Mutating a nanobody against a ubiquinone biosynthesis O-methyltransferase

The target was ubiquinone biosynthesis O-methyltransferase from Bacillaceae, possibly just one domain of it: MVYNKMAGVYDRFMENAPYDQWTSFTKELLTIYQPNPNAIIDLGCGTGQITLLLAKLGFEMTGVDFASDMLSIAQQRASEENIAVQWIQQDLNALETGKTYDVAISYCDVMNYITKEDELQQVFSNVYQTLSKEGLFLFDVHAISYVENDLQDNTFSEMYEDMGYVWFCDAGTYHGEMYHDMTFFVKDKEQYERFDEQHHQRTFPTKDYLTWLRNVGFDIIGICSDFDTTFISPEQADQSQRIFIICRK

The starting nanobody, numbered sequentially rather than by an antibody scheme, was: QVQLQESGGGLVQPGGSLRLSCAASGLSGGLGRASWYRQAPGKERELVATTSPNGVYTQYADSVKGRFTISRDNAKNTVSLQMNSLKPEDTAVYYCNLQVVRFGGPDDYWGQGTQVTVSS

This is the structural model for those sequences.
Amino acid sequence: MVYNKMAGVYDRFMENAPYDQWTSFTKELLTIYQPNPNAIIDLGCGTGQITLLLAKLGFEMTGVDFASDMLSIAQQRASEENIAVQWIQQDLNALETGKTYDVAISYCDVMNYITKEDELQQVFSNVYQTLSKEGLFLFDVHAISYVENDLQDNTFSEMYEDMGYVWFCDAGTYHGEMYHDMTFFVKDKEQYERFDEQHHQRTFPTKDYLTWLRNVGFDIIGICSDFDTTFISPEQADQSQRIFIICRK
Amino acid sequence: QVQLQESGGGLVQPGGSLRLSCAASGLSGGLGRASWYRQAPGKERELVATTSPNGVYTQYADSVKGRFTISRDNAKNTVSLQMNSLKPEDTAVYYCNLQVVRFGGPDDYWGQGTQVTVSS
Repeated sequence: MVYNKMAGVYDRFMENAPYDQWTSFTKELLTIYQPNPNAIIDLGCGTGQITLLLAKLGFEMTGVDFASDMLSIAQQRASEENIAVQWIQQDLNALETGKTYDVAISYCDVMNYITKEDELQQVFSNVYQTLSKEGLFLFDVHAISYVENDLQDNTFSEMYEDMGYVWFCDAGTYHGEMYHDMTFFVKDKEQYERFDEQHHQRTFPTKDYLTWLRNVGFDIIGICSDFDTTFISPEQADQSQRIFIICRK
Repeated sequence: QVQLQESGGGLVQPGGSLRLSCAASGLSGGLGRASWYRQAPGKERELVATTSPNGVYTQYADSVKGRFTISRDNAKNTVSLQMNSLKPEDTAVYYCNLQVVRFGGPDDYWGQGTQVTVSS
């Protein structure tokens, strides 16, 4: 199974990702806008790295992902650290957990995997329904200028002592659309094992996200970029790399 | 491990030219987004010029358009800033910035800066 092997490879390549920055960002904003939340849901939690960091801070966490092999790694990681987290396998298009949460987060450009406007608005509506009154939704996406100027039609590669990758990013038909063709090499004893992945993402201008969130019923608290908790305009956000949108039911 | 070293600064008369160079070491691939910033005494650091990883997209501060040209040589891991028709207000410390695109998110690197002084 391609996803089973890739889930373990993903963690190795993401080992040095700045997960602490997501955690610190979240803690700071919750202190101001949703102090003492009863329950937090992590939408698109992957292997649970951010989920578990927040659980260690004392938050009651639920992690949602559609990939069962990702959740298996997340559950194993939680078990090894003696941390109780509820893991739910669901597609965000059909999100239904049977309870409400005070905070929903969706980090690491998970929302960019939803490439159709109507599907994204359906996911926003599902998130709205899963939140308690005055609940917060925080998520990040790639900024439109970063995608169009830095990522599209470029090739990226790195080679470390025991692993490496080649990553082609091709523009699609729509603005902000990307097709990622990735080849990973992981050393196993004296040989390298090759893994291939294809991903499809799309980002949108910040104004479009705000319009769709408001149409669902959210109030916009603020927009941040690149882990800075200072609020900025949609125009400034479009010129950044990673945009965080903070909104309230 | 990634280190940026600027060179090419110095003292020049108004109307003169200088070429700044930024050499990157410790990279395993291309440079990523490369930029030149400058900071004059008592002022905030400001963007001067930027170029995308493949060099196709470039952008300049209004104050330098038509006078400065950013270029890159990805085979040598260098970024250059050609500065023509220099003015006293261009006097500043110039910094090289490299934003490397990586799986897991970009990494941001800065050089230590090179002084440019435009004076009679």

All structures and binding effects here were predicted by a model, and experiments might tell a different story.

We began with R33Y+F103L. The nanobody's R33, in CDR1, formed a salt bridge with the target's D150. Its F103, in CDR3, lay against a hydrophobic patch of target residues, Y10, F13, M14, Y165, M182 and F184, with a backbone hydrogen bond to Y165. The calculation strongly disfavored the pair, and the starting design remained the parent. No reliable binding mode emerged. Tyrosine cannot replace arginine's charge, and leucine is smaller than phenylalanine, but we could not tell which change mattered.

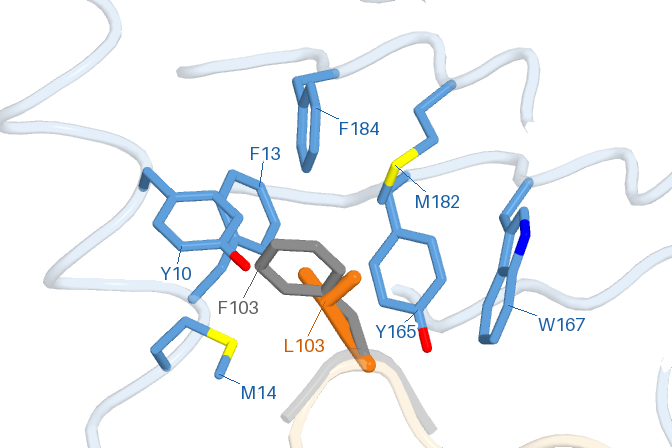
F103L beside target residues Y10, F13, M14 and Y165, with the old side chain in gray, the new one in orange and the target's residues in blue. The close-ups each come from a single predicted structure, whose polar contacts are dashed; the text counts only contacts that most of the models share.

Round two, R33Y+F103Y, again replaced the arginine facing the target's D150, while adding a hydroxyl to the ring in the hydrophobic patch. It ranked far lower than the parent and could not be placed with confidence. Loss of the salt bridge was a suspect common to both rounds, although a polar hydroxyl among greasy side chains might also have been costly.

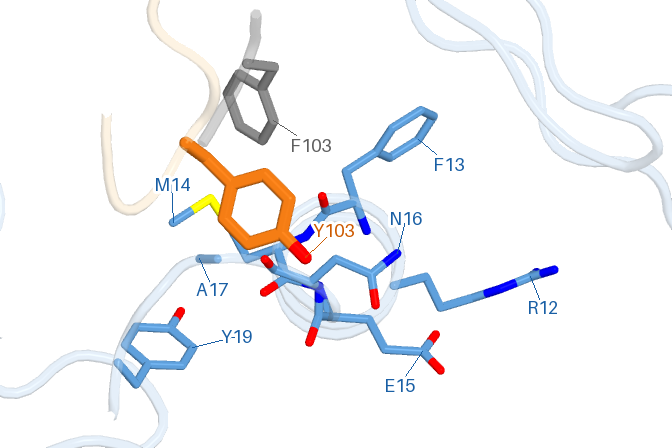
F103Y, with the variant laid onto the parent's pose, near target residues F13, M14 and A17.

Round three left R33 alone and tried V101F+F103Y. The nanobody's V101, also in CDR3, rested against the target's L151, F156 and W167, while F103 occupied its patch. This variant was heavily disfavored too, with no dependable pose. Both side chains had grown, so crowding was a plausible cause, though neither mutation was tested separately.

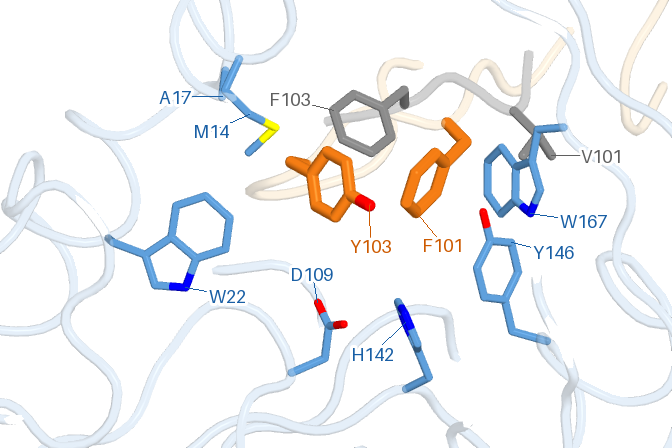
V101F+F103Y, overlaid on the parent's pose, with target residues including M14, Y146 and W167.

In round four we moved to CDR2 for S52D. The serine only grazed the target's N149 and D150. The design fell far below the parent, and the model found no convincing complex. A carboxylate placed near the target's D150 may have been repelled by it. A residue that makes little contact can still be a poor place for a charge.

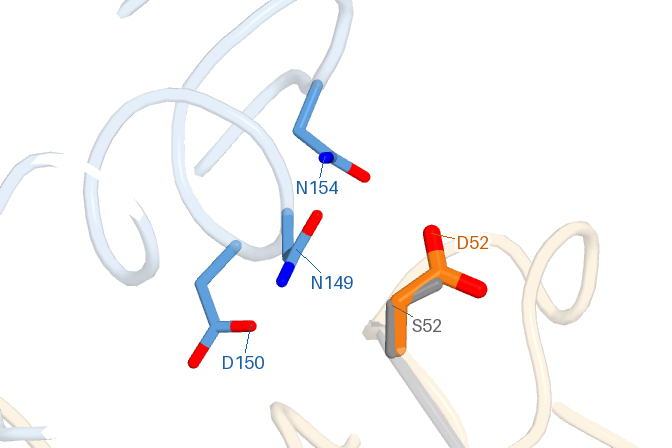
S52D, superimposed on the parent's pose, beside target residues N149, D150 and N154.

Round five was T58I, at a CDR2 threonine with no lasting contact with the target. The ranking was essentially unchanged, and the parent was kept. Isoleucine made no steady contact either, so its extra hydrophobic surface presumably had nothing on the target to cover.

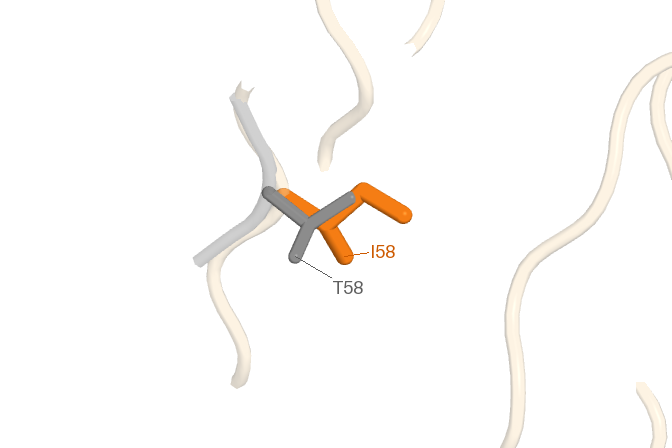
T58I, with no target residue close enough to be drawn.

Round six combined S28G+R102Y. In CDR1, S28 brushed the target's strand at S157, E158 and M159, and in CDR3, R102 lay against that same E158 and formed a salt bridge with it. The calculation disfavored this combination by a wide margin and gave no trustworthy pose. Removing a positive charge beside the glutamate could have hurt, as could the flexibility that glycine brings to a loop.

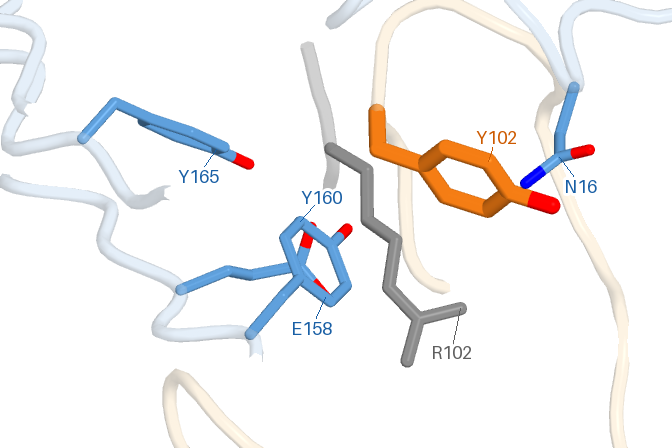
R102Y, laid onto the parent's pose, with target residues N16, E158, Y160 and Y165.

Next came N54I, in round seven. This CDR2 asparagine touched the target's N154 and was hydrogen bonded to it. The mutant ranked much lower, and its placement on the target was uncertain. Two amides can exchange hydrogen bonds, whereas an isoleucine side chain offers neither donor nor acceptor, so this spot probably called for a polar partner.

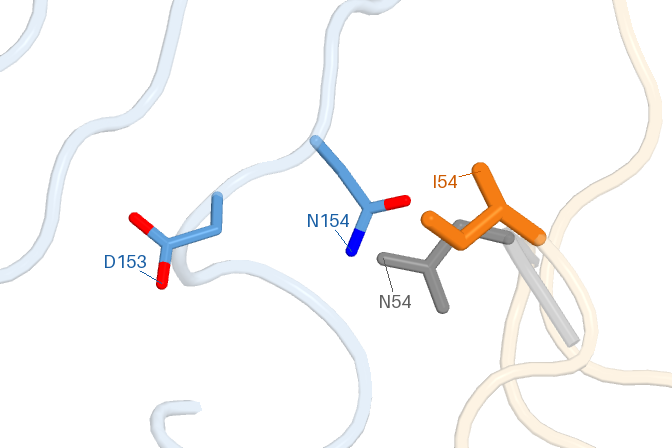
N54I, overlaid on the parent's pose, next to target residues D153 and N154.

Round eight tested Y57L, at a CDR2 tyrosine that leaned on the target's N149. The result ranked lower than the parent. Leucine still reached N149, so the contacts alone did not explain the drop. Perhaps a flat ring covered the amide better than a branched chain could.

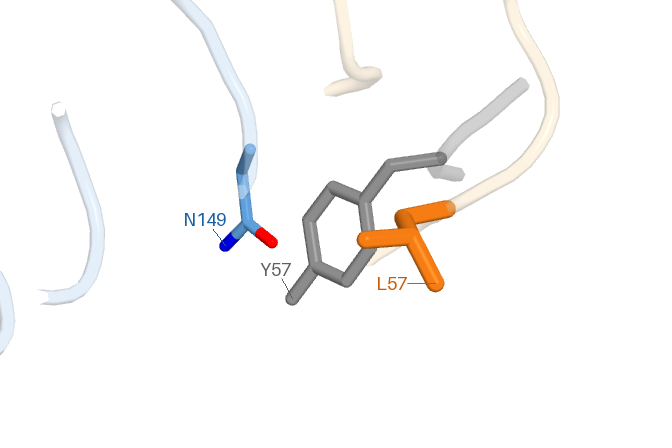
Y57L beside the target's N149.

Round nine was G30S, at a CDR1 glycine that had no consistent contact with the target. The calculation favored it, and it became the new parent. S30 rested against the target's F156 and formed a backbone-to-backbone hydrogen bond with S157, while its hydroxyl bonded to both the backbone and the side chain of that residue. Elsewhere, the nanobody's S28 settled against the target's Y160, and the F103 backbone gained a hydrogen bond to E158, although R102 lost its salt bridge. The likely explanation was that a small polar residue fastened a flexible loop to the exposed edge of a target strand.

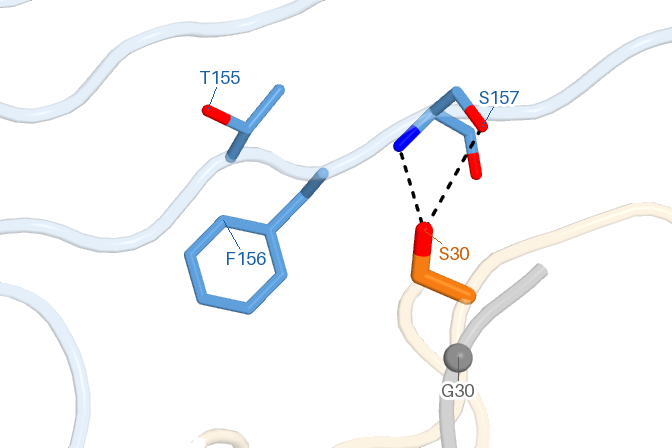
G30S alongside target residues T155, F156 and S157.

On this parent, round ten introduced R102K+F103L. R102 still lay against the target's E158, and F103 filled the hydrophobic patch, its backbone bonded to E158 and Y165. The pair ranked far lower, with no credible pose. Lysine kept the charge, so charge at position 102 was not enough to preserve the predicted complex. The arginine's flat guanidinium may have mattered, or leucine may have fitted badly, but F103L was never tried alone.

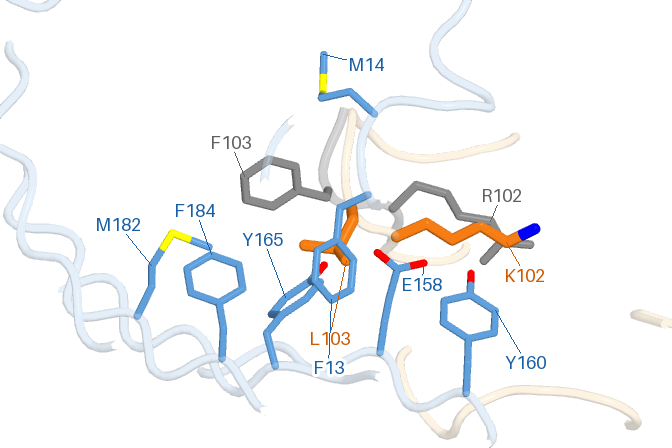
R102K+F103L, laid onto the parent's pose, with target residues including F13, M14, E158 and Y165.

Round eleven paired S28P+S52V. The nanobody's S28 now shared a backbone hydrogen bond with the target's M159 and touched Y160, while S52 just skimmed N149. This variant was disfavored. P28 only brushed the target from S157 to Y160, and the backbone bond was gone. V52 made firmer contact with N149, but its neighbor P53 came away from the target's D150 and F156. R102 regained its salt bridge and added a hydrogen bond to the target's Y160, evidently without making up the difference. Proline lacks a backbone NH and may have disrupted the strand pairing, though valine could equally have disturbed CDR2.

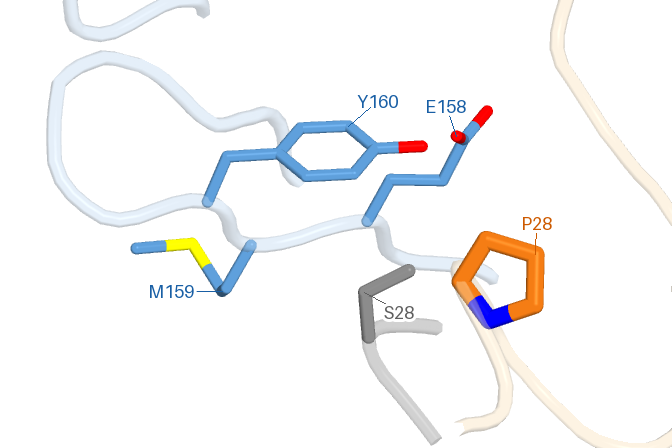
S28P near target residues E158, M159 and Y160.

For round twelve the mutations were P53F+R102P. In CDR2, P53 nestled against the target's D150, N154 and F156, and R102 lay along E158. The calculation put this design far below the parent. The nanobody adopted a different pose, with F53 on the target's M159, Y160 and E161, and P102 on F13, Y160 and Y165. The large ring may not have fitted the proline's niche, or the new proline may have reshaped CDR3.

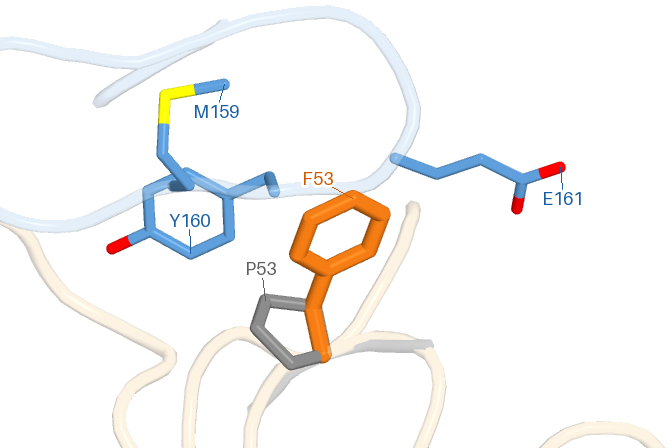
P53F, with the old nanobody laid onto the new pose, near target residues M159, Y160 and E161.

Round thirteen changed only the aromatic residue in the target's hydrophobic patch, with F103I. It ranked about level with the parent and was not carried forward. Isoleucine no longer reached the target's Y10 and M14, but it kept F13, Y165, M182 and F184, along with the backbone bonds to E158 and Y165. The R102 salt bridge also returned. An aromatic ring was apparently not essential here, which cautioned against blaming the earlier F103L results on the loss of the ring alone.

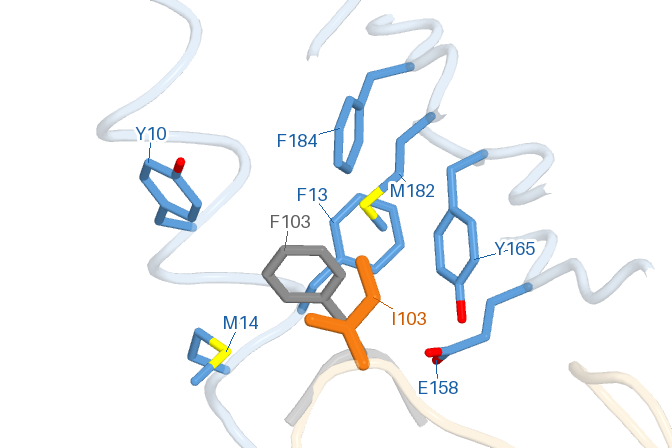
F103I among target residues including F13, Y165, M182 and F184.

Round fourteen brought S28T+G104S. S28 had its backbone bond to the target's M159 and its contact with Y160, while G104, in CDR3, only lightly touched M14, A17 and P18. The pair ranked higher and took over as the parent. T28 kept the serine's contacts, and S104 now sat against the target's M14 and A17. That added packing could explain the gain, but so could a steadier backbone, since both new residues are more restricted than those they replaced. Neither could be credited individually.

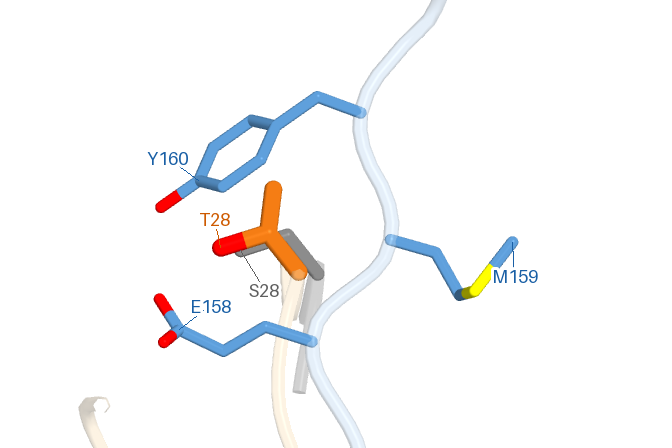
S28T beside target residues E158, M159 and Y160.

Round fifteen made two CDR3 mutations, Q99L+V101I. In the parent, Q99 was hydrogen bonded to the target's Q241, and V101 touched F156 and W167. This combination was favored by the calculation, and both mutations were carried forward. L99 traded the hydrogen bond for packing against Q241, while I101 extended its reach to the target's Y146, D150 and L151. T28 gained a hydrogen bond to the target's E158 as the F103 backbone lost one. Isoleucine's extra carbon plausibly filled a largely hydrophobic hollow better, although leucine may have contributed as well.

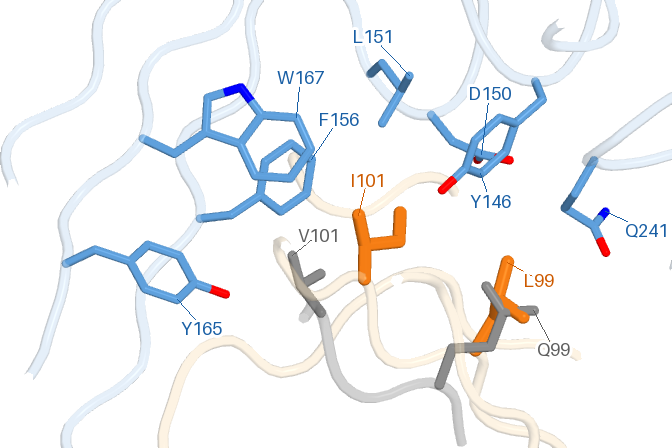
Q99L+V101I with target residues including Y146, L151, F156, W167 and Q241.

Round sixteen tried S30T+F103P. S30 was hydrogen bonded to the backbone of the target's S157, and F103 spanned the patch from Y10 to F184. The calculation had no real preference between variant and parent, so the parent stayed. T30 kept those bonds, added one to the S157 side chain and touched F156. P103 contacted only the target's Y165, W167 and M182, with no backbone bond to Y165. T28 lost its bond to E158 and swapped its backbone pairing with M159 for a side-chain bond. Gains at position 30 may have offset losses at 103, or both changes may simply have been tolerated.

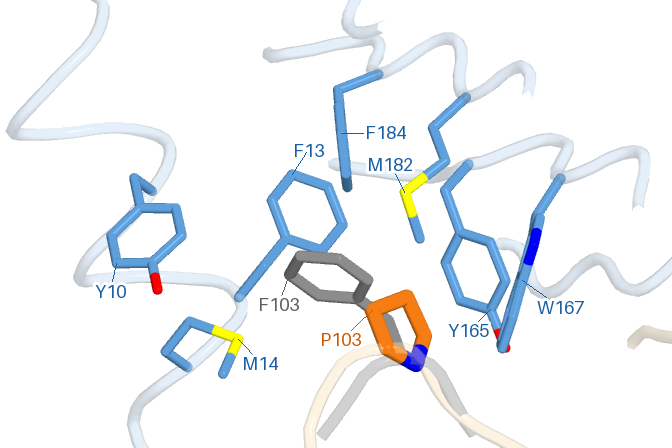
F103P with target residues including Y165, W167 and M182.

The best design overall came from round fifteen and carried S28T+G30S+Q99L+V101I+G104S. It ranked far higher than the start, with a confidently predicted interface, and its sequence was: QVQLQESGGGLVQPGGSLRLSCAASGLTGSLGRASWYRQAPGKERELVATTSPNGVYTQYADSVKGRFTISRDNAKNTVSLQMNSLKPEDTAVYYCNLLVIRFSGPDDYWGQGTQVTVSS

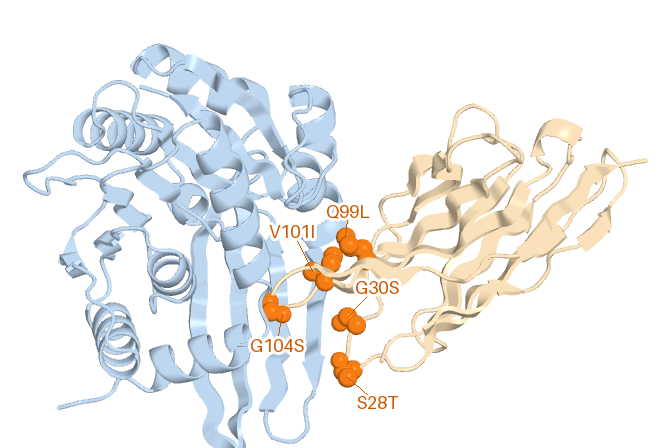
The whole final complex, with the target in pale blue, the nanobody in pale orange and the side chains that differ from the start as orange spheres.

Taken together, the predictions favored a nanobody that was polar along the target's strand and hydrophobic in CDR3. They favored small hydroxyl residues at positions 28 and 30, with backbones free to pair with the target's M159 and S157, and G30S was the one gain traced to a single mutation. In CDR3 they favored isoleucine at 101 against the target's L151, F156 and W167, together with leucine at 99 against Q241, and serine at 104 near A17. Position 103 suited a nonpolar side chain facing the target's Y165 and M182, with isoleucine doing about as well as phenylalanine.

Around that core, the predictions favored keeping the nanobody's N54 opposite the target's N154, Y57 on N149, and the compact P53 against F156. They also supported keeping R33 and R102 facing the target's D150 and E158, although those arginines, like P53, were only replaced alongside other mutations. The clearest things to avoid were a negative charge at 52, a hydrophobic replacement at 54 and leucine at 57. Proline at 28 or 102, aromatic rings at 53 or 101, and leucine or tyrosine at 103 appeared only in disfavored pairs, so they were suspect without being individually ruled out.